Designing an antibody against a Moraxella SH3b protein

The starting design is an antibody Fv whose heavy chain (HC) and light chain (LC) both rest on a patch of loops and strands in an SH3b domain-containing protein from Moraxella.

Target: MQLPANAIGPAGRINSGYACTNSGGNLILRAGPGQQFAKLSGIKYGTTLPVIGSATGRDGMLWYKVRHGKRIGWVRYDYVCGL

Starting design: VH: QVQLQESGPGLVKPSETLSLTCTVSGGSISSGGAFWGWIRQPPGKGLEWIGSINYLRDTFYNPSLKSRVTISVDTSKNQFSLKMNSMTAADTAVYYCARAGGSDDDDDGDGDSPLFDYWGQGTLVTVSS VL: QSALTQPPSVSGAPGQRVAISCTGSSANIGAGESVHWYQQLPRTAPKLLIYGNSKRPSGVPDRFSGSQSGTSASLVITGLQPEDEADYFCQSSEPGTKAQVFGTGTKVTVL

Here is the predicted structure of the unmutated complex.
């Protein structure tokens, strides 16, 4: 079941965060909500990420569906800050 | 080869503020990809993380110390600093600065703990009247 | 108070095997956060010994090995040498708070 992050509130800024990995390195954009899904790209720390959806992965963790450039993919919720 | 060096006073009076600076050489804070942290060790005891900062000034603190700690960075001098208010005898410790980064191959990618791969030599700070 | 728990000391004769446990919780190791290990020789700064649960940096002998299971981790030293006498610390993090947490430390004595 997905929470429609982009359907909440009138302000688009509520739905945007930034990449904030624990290490300070790149955040991995994945093809689906889980580490079992293919890596699509790396996201530099501090990059603004529009959040357009969410889902609970097989790991029990919440994952955000995000837009990064021309790509749409998934990142773990706890590596997106400023929401 | 990254090198870190702590500087500051070795003696602080009770209730006063500790101020330490870490100078980074052989690498650049402004290049990103890492956090820069302070860790302390009371004599004969274990390690306690104080806090970390990155080149964008995102700053994270040990919750038990957060109310009296400020960490800052000056990228033009390649330095980062610690201020700790209201010092007591319990704060007597060796204070280390350290670089915290991730591994090169982060396939567990999304849950990686930072690793402290470069440490300063440490500076003893004694709190005494 | 989120320290990882380690035994205060372990000992072994040269050539023997010692193991050091690192017990965390669901908030850190159990949340999938990697465990790192540091060696601290007397009057020196800690030095990274094991990272990513089990990986060795260049220059660390293969007699040091690490593992992780559930909410706990382990460092094993085989073929114990006199120079291995030191303090050893594990470290992990809490993902939501970005807090770093060190273990309580273990003194290894070579008999």
């Amino acid at each position: 079941m997905q929470l429609p992050a982009n359907a909440i509130g009138p302000a688009g800024r509520i739905n945007s965060g930034y990449a904030c990995t624990n290490s300070g390195g790149n955040l991995i954009l994945r093809a689906g909500p889980g580490q079992q899904f293919a890596k699509l790209s790396g996201i530099k720390y501090g990059t603004t990420l529009p959040v357009i959806g969410s889902a609970t992965g097989r790991d029990g963790m919440l994952w955000y569906k995000v837009r990064h450039g021309k790509r749409i993919g998934w990142v773990r919720y706890d590596y997106v800050c400023g929401l | 080869q990254v090198q870190l060096q702590e500087s500051g006073p070795g003696l602080v009076k009770p209730s006063e503020t500790l101020s330490l600076t870490c100078t980074v050489s052989g690498g650049s804070i402004s290049s990103g990809g890492a956090f820069w942290g302070w860790i302390r060790q009371p004599p004969g005891k274990g390690l306690e993380w104080i806090g970390s900062i990155n080149y964008l000034r995102d700053t994270f603190y040990n919750p038990s110390l957060k109310s009296r700690v400020t960490i800052s960075v000056d990228t033009s001098k390649n330095q980062f600093s610690l201020k700790m208010n209201s010092m007591t005898a319990a704060d007597t410790a060796v204070y280390y600065c350290a670089r915290a980064g991730g591994s090169d191959d982060d396939d567990d990618g999304d849950g990686d703990s930072p690793l402290f791969d470069y440490w300063g030599q440490g500076t003893l700070v004694t709190v005494s009247s | 108070q989120s320290a990882l728990t380690q035994p205060p000391s372990v000992s072994g004769a040269p050539g023997q095997r010692v193991a050091i446990s690192c017990t965390g919780s669901s908030a850190n190791i159990g949340a999938g956060e990697s465990v790192h290990w540091y060696q601290q020789l007397p009057r020196t700064a800690p030095k990274l010994l094991i990272y990513g649960n089990s990986k060795r940096p260049s220059g660390v002998p293969d007699r040091f090995s690490g593992s992780q299971s559930g909410t706990s981790a382990s460092l094993v030293i085989t073929g114990l040498q006199p120079e291995d006498e030191a303090d050893y610390f594990c470290q992990s993090s809490e993902p939501g708070t970005k807090a770093q947490v060190f273990g309580t430390g273990t003194k290894v004595t070579v008999l």

Numbering runs sequentially along each chain, and antibody residues always carry HC or LC. The HC covers the target's Asn22 to Gly24 loop and Tyr45, and reaches Arg30, Trp63 and Tyr79 with CDR-H3. The LC meets target Cys20, Asn22, Asp78 and Tyr79. All structures and effects on binding here are computed, reflecting a prediction model's view of the interface rather than any measurement.

What does an added hydroxyl do in HC F35Y? In CDR-H1, HC Phe35 lies against target Asn22, Ser23, Gly24 and Tyr45. The design ranks worse than the start, which remains the incumbent, the best design so far. No reliable pose emerges, so a poor fit for the hydroxyl is only a guess.

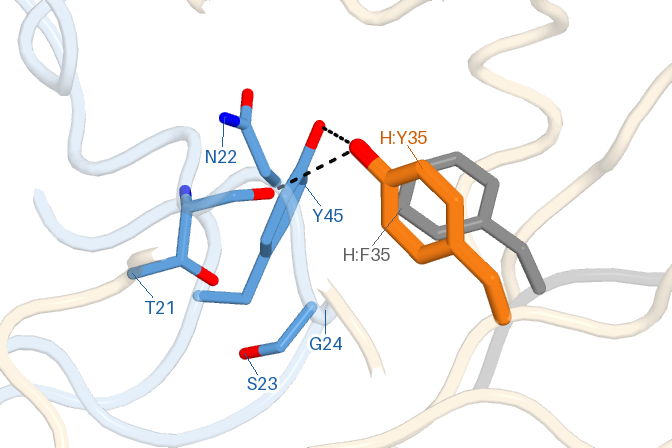
HC F35Y near target Asn22, Ser23, Gly24 and Tyr45, with the old side chain gray, the new one orange and target residues blue. Each close-up shows one of several predicted models, with close polar atoms joined by dashes; the description keeps to bonds found in a majority of the models.

How does HC L56Q fare in CDR-H2? HC Leu56 leans on target Tyr45. The substitution is predicted to diminish binding sharply. Glutamine cannot be placed with confidence, but its polar amide may be a poor replacement for hydrocarbon against a ring.

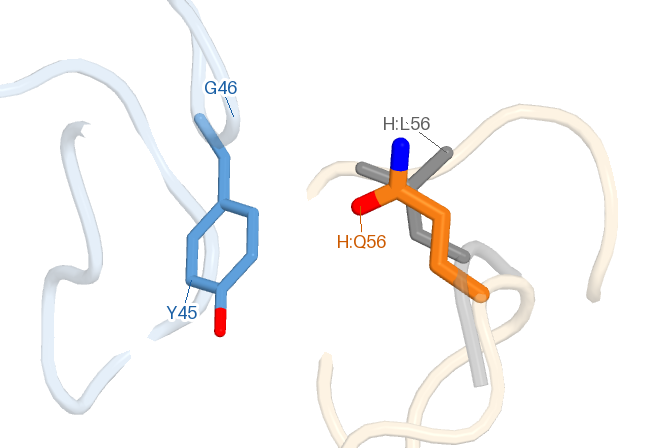
HC L56Q beside target Tyr45 and Gly46.

What about LC K98Y in CDR-L3? LC Lys98 touches target Cys20 and Asn22, and hydrogen bonds to Asn22 and the Asp78 backbone. This design ranks far worse, and its pose is uncertain. A rigid ring probably cannot reproduce the bonds made by lysine's flexible, charged tip.

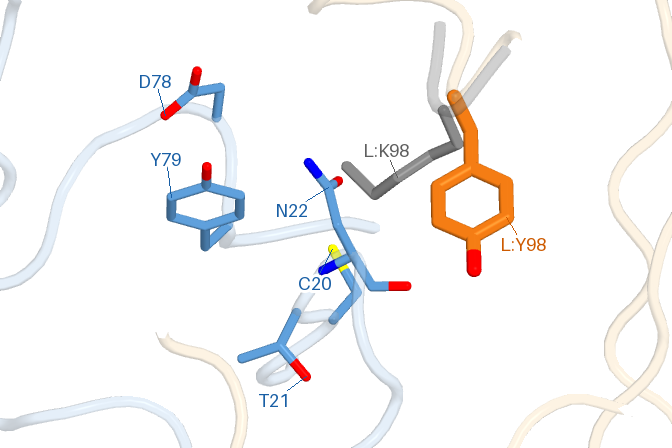
LC K98Y laid onto the earlier pose, near target Cys20, Asn22 and Asp78.

Does a ring suit CDR-H2, as in HC L56F? This again replaces the leucine resting on target Tyr45. The design underperforms in silico and gives no dependable pose. Since glutamine and phenylalanine both lose to leucine, shape may matter here along with hydrophobicity.

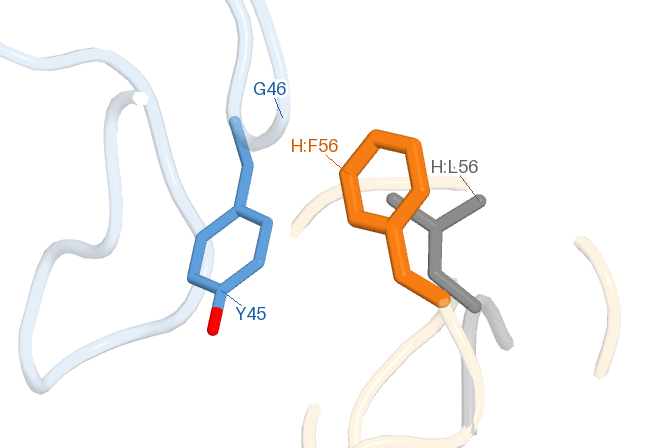
HC L56F laid onto the earlier pose, beside target Tyr45 and Gly46.

What happens when HC G102H adds a side chain to CDR-H3? HC Gly102 only grazes target Ser23. The modelled interface improves, and this design becomes the incumbent. HC His102 settles against target Ser23 and Gly25, plausibly filling space that glycine leaves empty. Elsewhere, HC Asp110 gains contact with target Leu27, LC Ser93 with target Asn22 and LC Pro95 with target Tyr79, while HC Phe35 loses target Asn22.

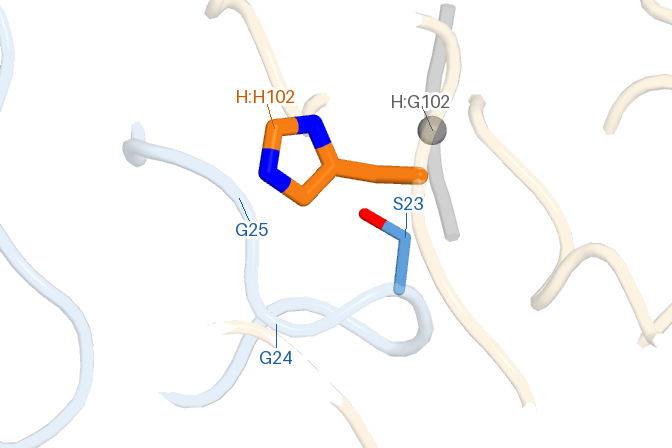
HC G102H alongside target Ser23, Gly24 and Gly25.

With that histidine carried forward, what does LC K98F do? LC Lys98 now touches target Cys20 and hydrogen bonds to the backbones of Cys20 and Asp78. The substitution is predicted to be strongly deleterious. The pose is unresolved, but phenylalanine's side chain cannot donate those bonds, a likely cost.

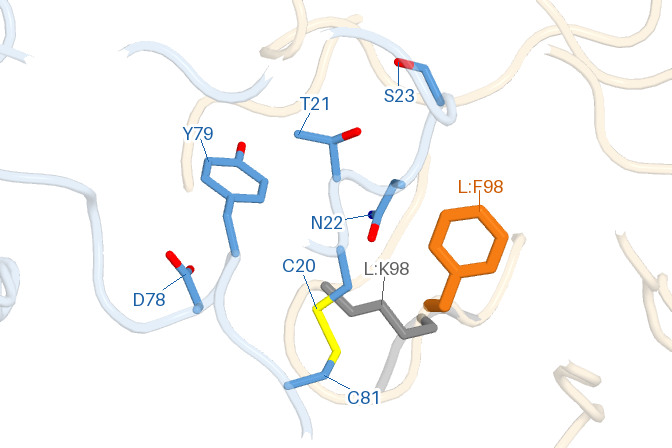
LC K98F laid onto the earlier pose, near target Cys20, Asn22, Asp78 and Cys81.

How does a smaller hydrophobic residue perform in HC F35V? The incumbent's HC Phe35 spans target Ser23, Gly24 and Tyr45. The design ranks worse. Valine reaches only Gly24, and the pose shifts. HC Asp58 loses its hydrogen bond to target Tyr45, and HC Asp110 trades target Leu27 and Ile28 for Gln35. LC Glu33 gains a salt bridge to target Arg76 but nears the like-charged Asp78. Valine seems too short to span the site.

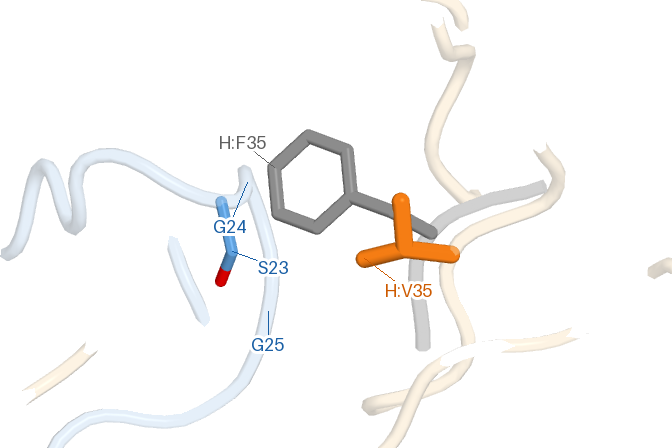
HC F35V near target Ser23, Gly24 and Gly25, with the old binder laid onto the new pose.

What comes of HC D58Y in CDR-H2? HC Asp58 sits against target Tyr18 and Tyr45 and hydrogen bonds to both. The modelled interface deteriorates badly, leaving no trustworthy pose. A compact carboxylate is a good acceptor for tyrosine hydroxyls, and a bulky ring probably cannot keep that geometry.

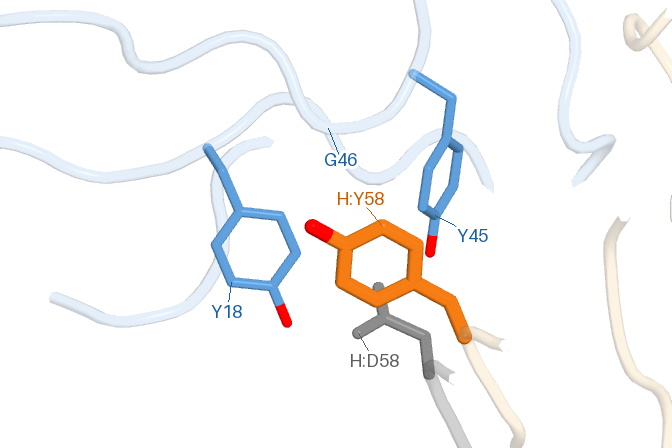
HC D58Y near target Tyr18, Tyr45 and Gly46.

What if LC K98G removes a side chain altogether? The lysine it replaces bonds to the target backbone at Cys20 and Asp78. Predicted binding falls steeply. There is no firm pose to inspect, but the result suggests that bulk alone does not explain the aromatic substitutions here.

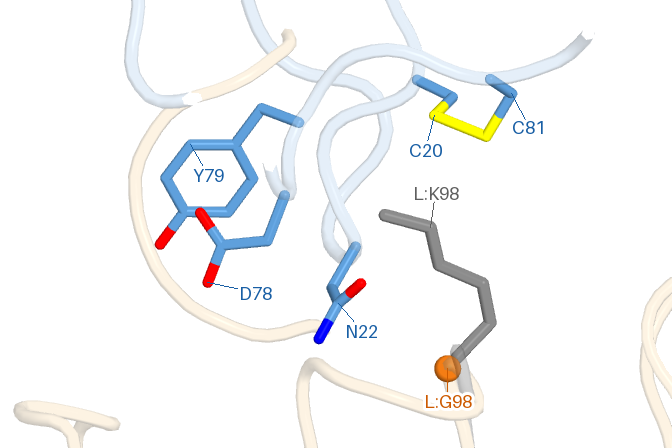
LC K98G laid onto the earlier pose, near target Cys20, Asn22 and Asp78.

How does HC F35Y behave with HC His102 present? Here HC Phe35 contacts target Ser23, Gly24 and Tyr45, without Asn22. The design ranks far worse than the incumbent and again lacks a reliable pose. The hydroxyl appears unwelcome in either background.

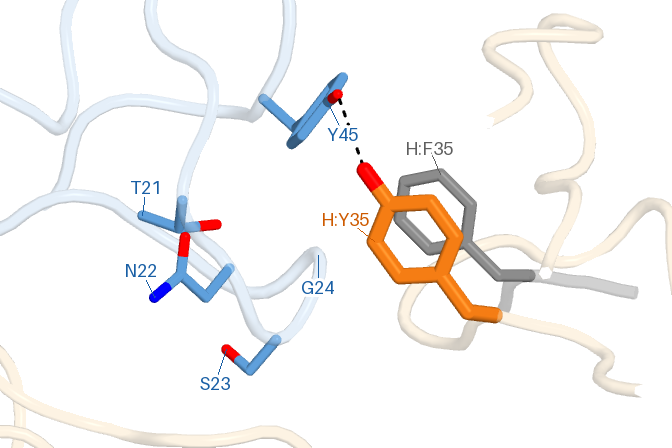
HC F35Y among target Thr21, Asn22, Ser23, Gly24 and Tyr45.

What does HC D110Y bring to CDR-H3? HC Asp110 lies against target Leu27, Ile28 and Tyr79, hydrogen bonding to the Ile28 backbone. The substitution is predicted to be deleterious. Tyrosine hydrogen bonds to target Gln35 and contacts Gln35, Trp63, Arg76 and Tyr79. These reasonable contacts do not explain the result, though losing the charge or the backbone bond might.

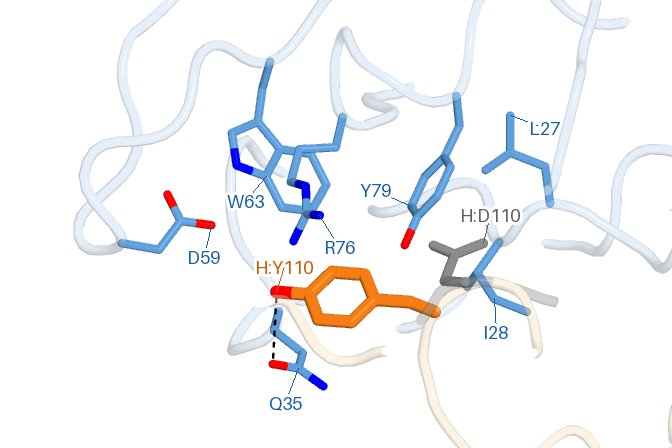
HC D110Y amid target Leu27, Ile28, Gln35, Trp63, Arg76 and Tyr79.

Can a small polar residue serve in LC K98T? Again the substitution replaces the lysine bonded to the target's Cys20 and Asp78 backbones. The design underperforms severely in silico, with no settled pose. Threonine can donate a hydrogen bond, so the likely need is for lysine's reach and positive charge together, which none of its replacements offers.

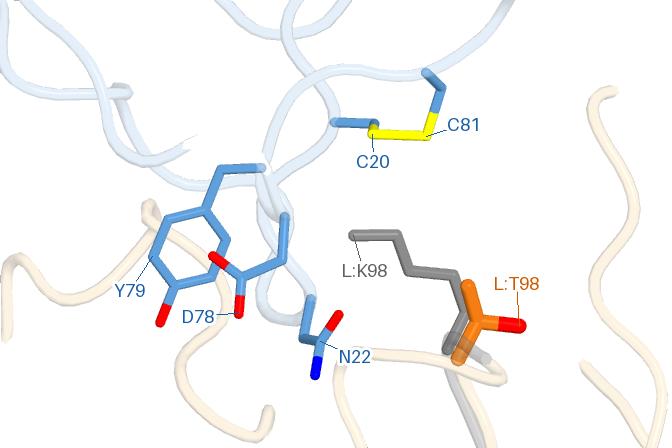
LC K98T laid onto the earlier pose, near target Cys20, Asp78 and Cys81.

How does a polar ring do in HC F35H? It replaces the phenyl ring covering target Ser23, Gly24 and Tyr45. The modelled interface deteriorates. Histidine merely brushes those residues and Asn22. HC Asp112 gains a backbone-to-backbone bond with target Ser23, but HC Asp58 loses packing against target Tyr45, as does HC Asp110 against target Leu27. Taken with valine and tyrosine, this suggests a site fitted to a plain phenyl ring.

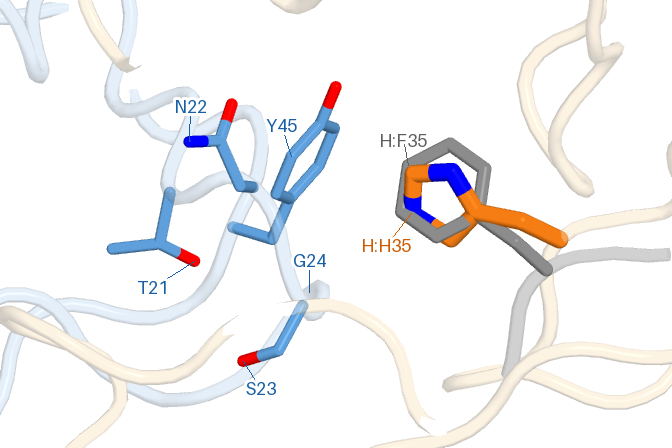
HC F35H near target Asn22, Ser23, Gly24 and Tyr45.

What follows from LC P95V in CDR-L3? LC Pro95 rests on target Asp78 and Tyr79. The substitution is predicted to boost binding and joins HC G102H in the incumbent. Valine contacts target Met61, Arg76 and Tyr77. New backbone-to-backbone bonds link HC Asp110 to target Ile28, and HC Gly111 to target Asn22 and Ser23, while LC Ser93 lets go of target Asn22 and HC Asp110 of target Leu27. Removing proline's constraint may let the loops reseat while keeping a nonpolar contact.

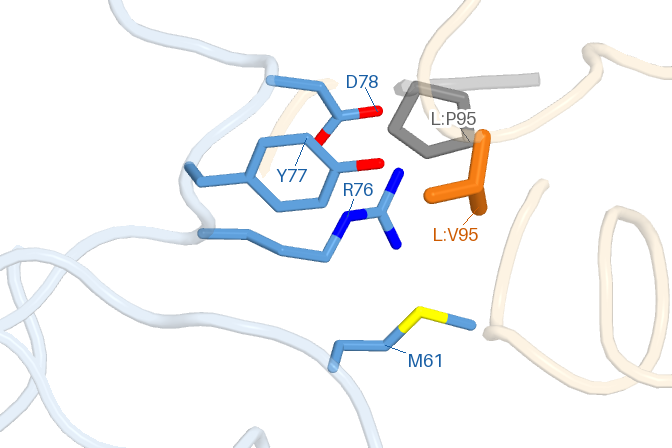
LC P95V near target Met61, Arg76, Tyr77 and Asp78, with the old binder laid onto the new pose.

What does trading charge for a ring do in LC E33Y? In CDR-L1, LC Glu33 hydrogen bonds to target Asn22 and Tyr79 and forms a salt bridge with Arg76. The design outperforms the incumbent in silico and replaces it. Tyrosine hydrogen bonds to target Asp78 and lies against Tyr79. HC Asp112 gains backbone-mediated bonds with target Asn22. HC Asp110 leaves target Ile28 and swaps its packing against Tyr79 for a bond from its own backbone. A neutral aromatic donor may suit the target's adjacent acid and ring better than another acid does.

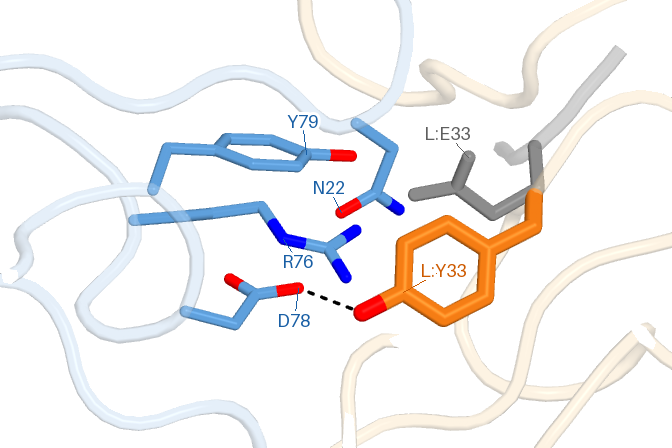
LC E33Y among target Asn22, Arg76, Asp78 and Tyr79.

The best design overall combines HC G102H with LC E33Y/P95V. It ranks far better than the start, and its interface is predicted with confidence.

Final design: VH: QVQLQESGPGLVKPSETLSLTCTVSGGSISSGGAFWGWIRQPPGKGLEWIGSINYLRDTFYNPSLKSRVTISVDTSKNQFSLKMNSMTAADTAVYYCARAGHSDDDDDGDGDSPLFDYWGQGTLVTVSS VL: QSALTQPPSVSGAPGQRVAISCTGSSANIGAGYSVHWYQQLPRTAPKLLIYGNSKRPSGVPDRFSGSQSGTSASLVITGLQPEDEADYFCQSSEVGTKAQVFGTGTKVTVL

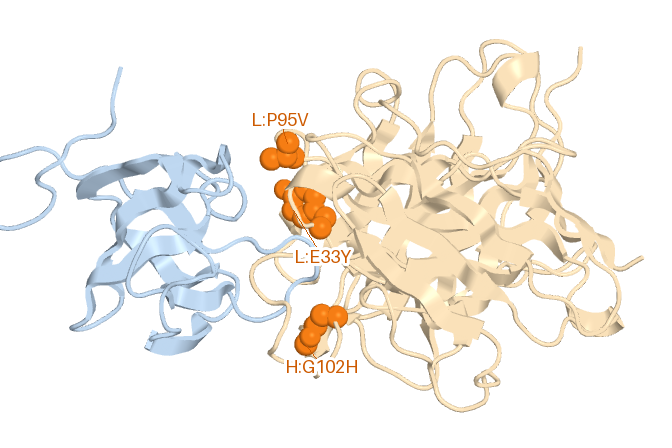
The final complex, with the target pale blue, the binder pale orange and side chains that differ from the start as orange spheres.

For this target, the predictions favor keeping HC Phe35, HC Leu56 and HC Asp58 around target Tyr45: a plain phenyl ring, an aliphatic side chain and a small acceptor that also bonds to target Tyr18. They favor the long, positive LC Lys98 for the target backbone at Cys20 and Asp78, and the acidic HC Asp110, which ends up paired with target Arg30. HC Asp112 and HC Pro114 also cover target Asn22 and Ser23, though neither is varied.

The predicted gains come from HC His102 against target Ser23 and Gly25, the small nonpolar LC Val95 beside target Tyr77, and the aromatic donor LC Tyr33 at target Asp78 and Tyr79. The predictions argue against replacing LC Lys98, shrinking HC Phe35, making HC Phe35 or HC Leu56 more polar, or putting large rings in place of HC Leu56, HC Asp58 or HC Asp110.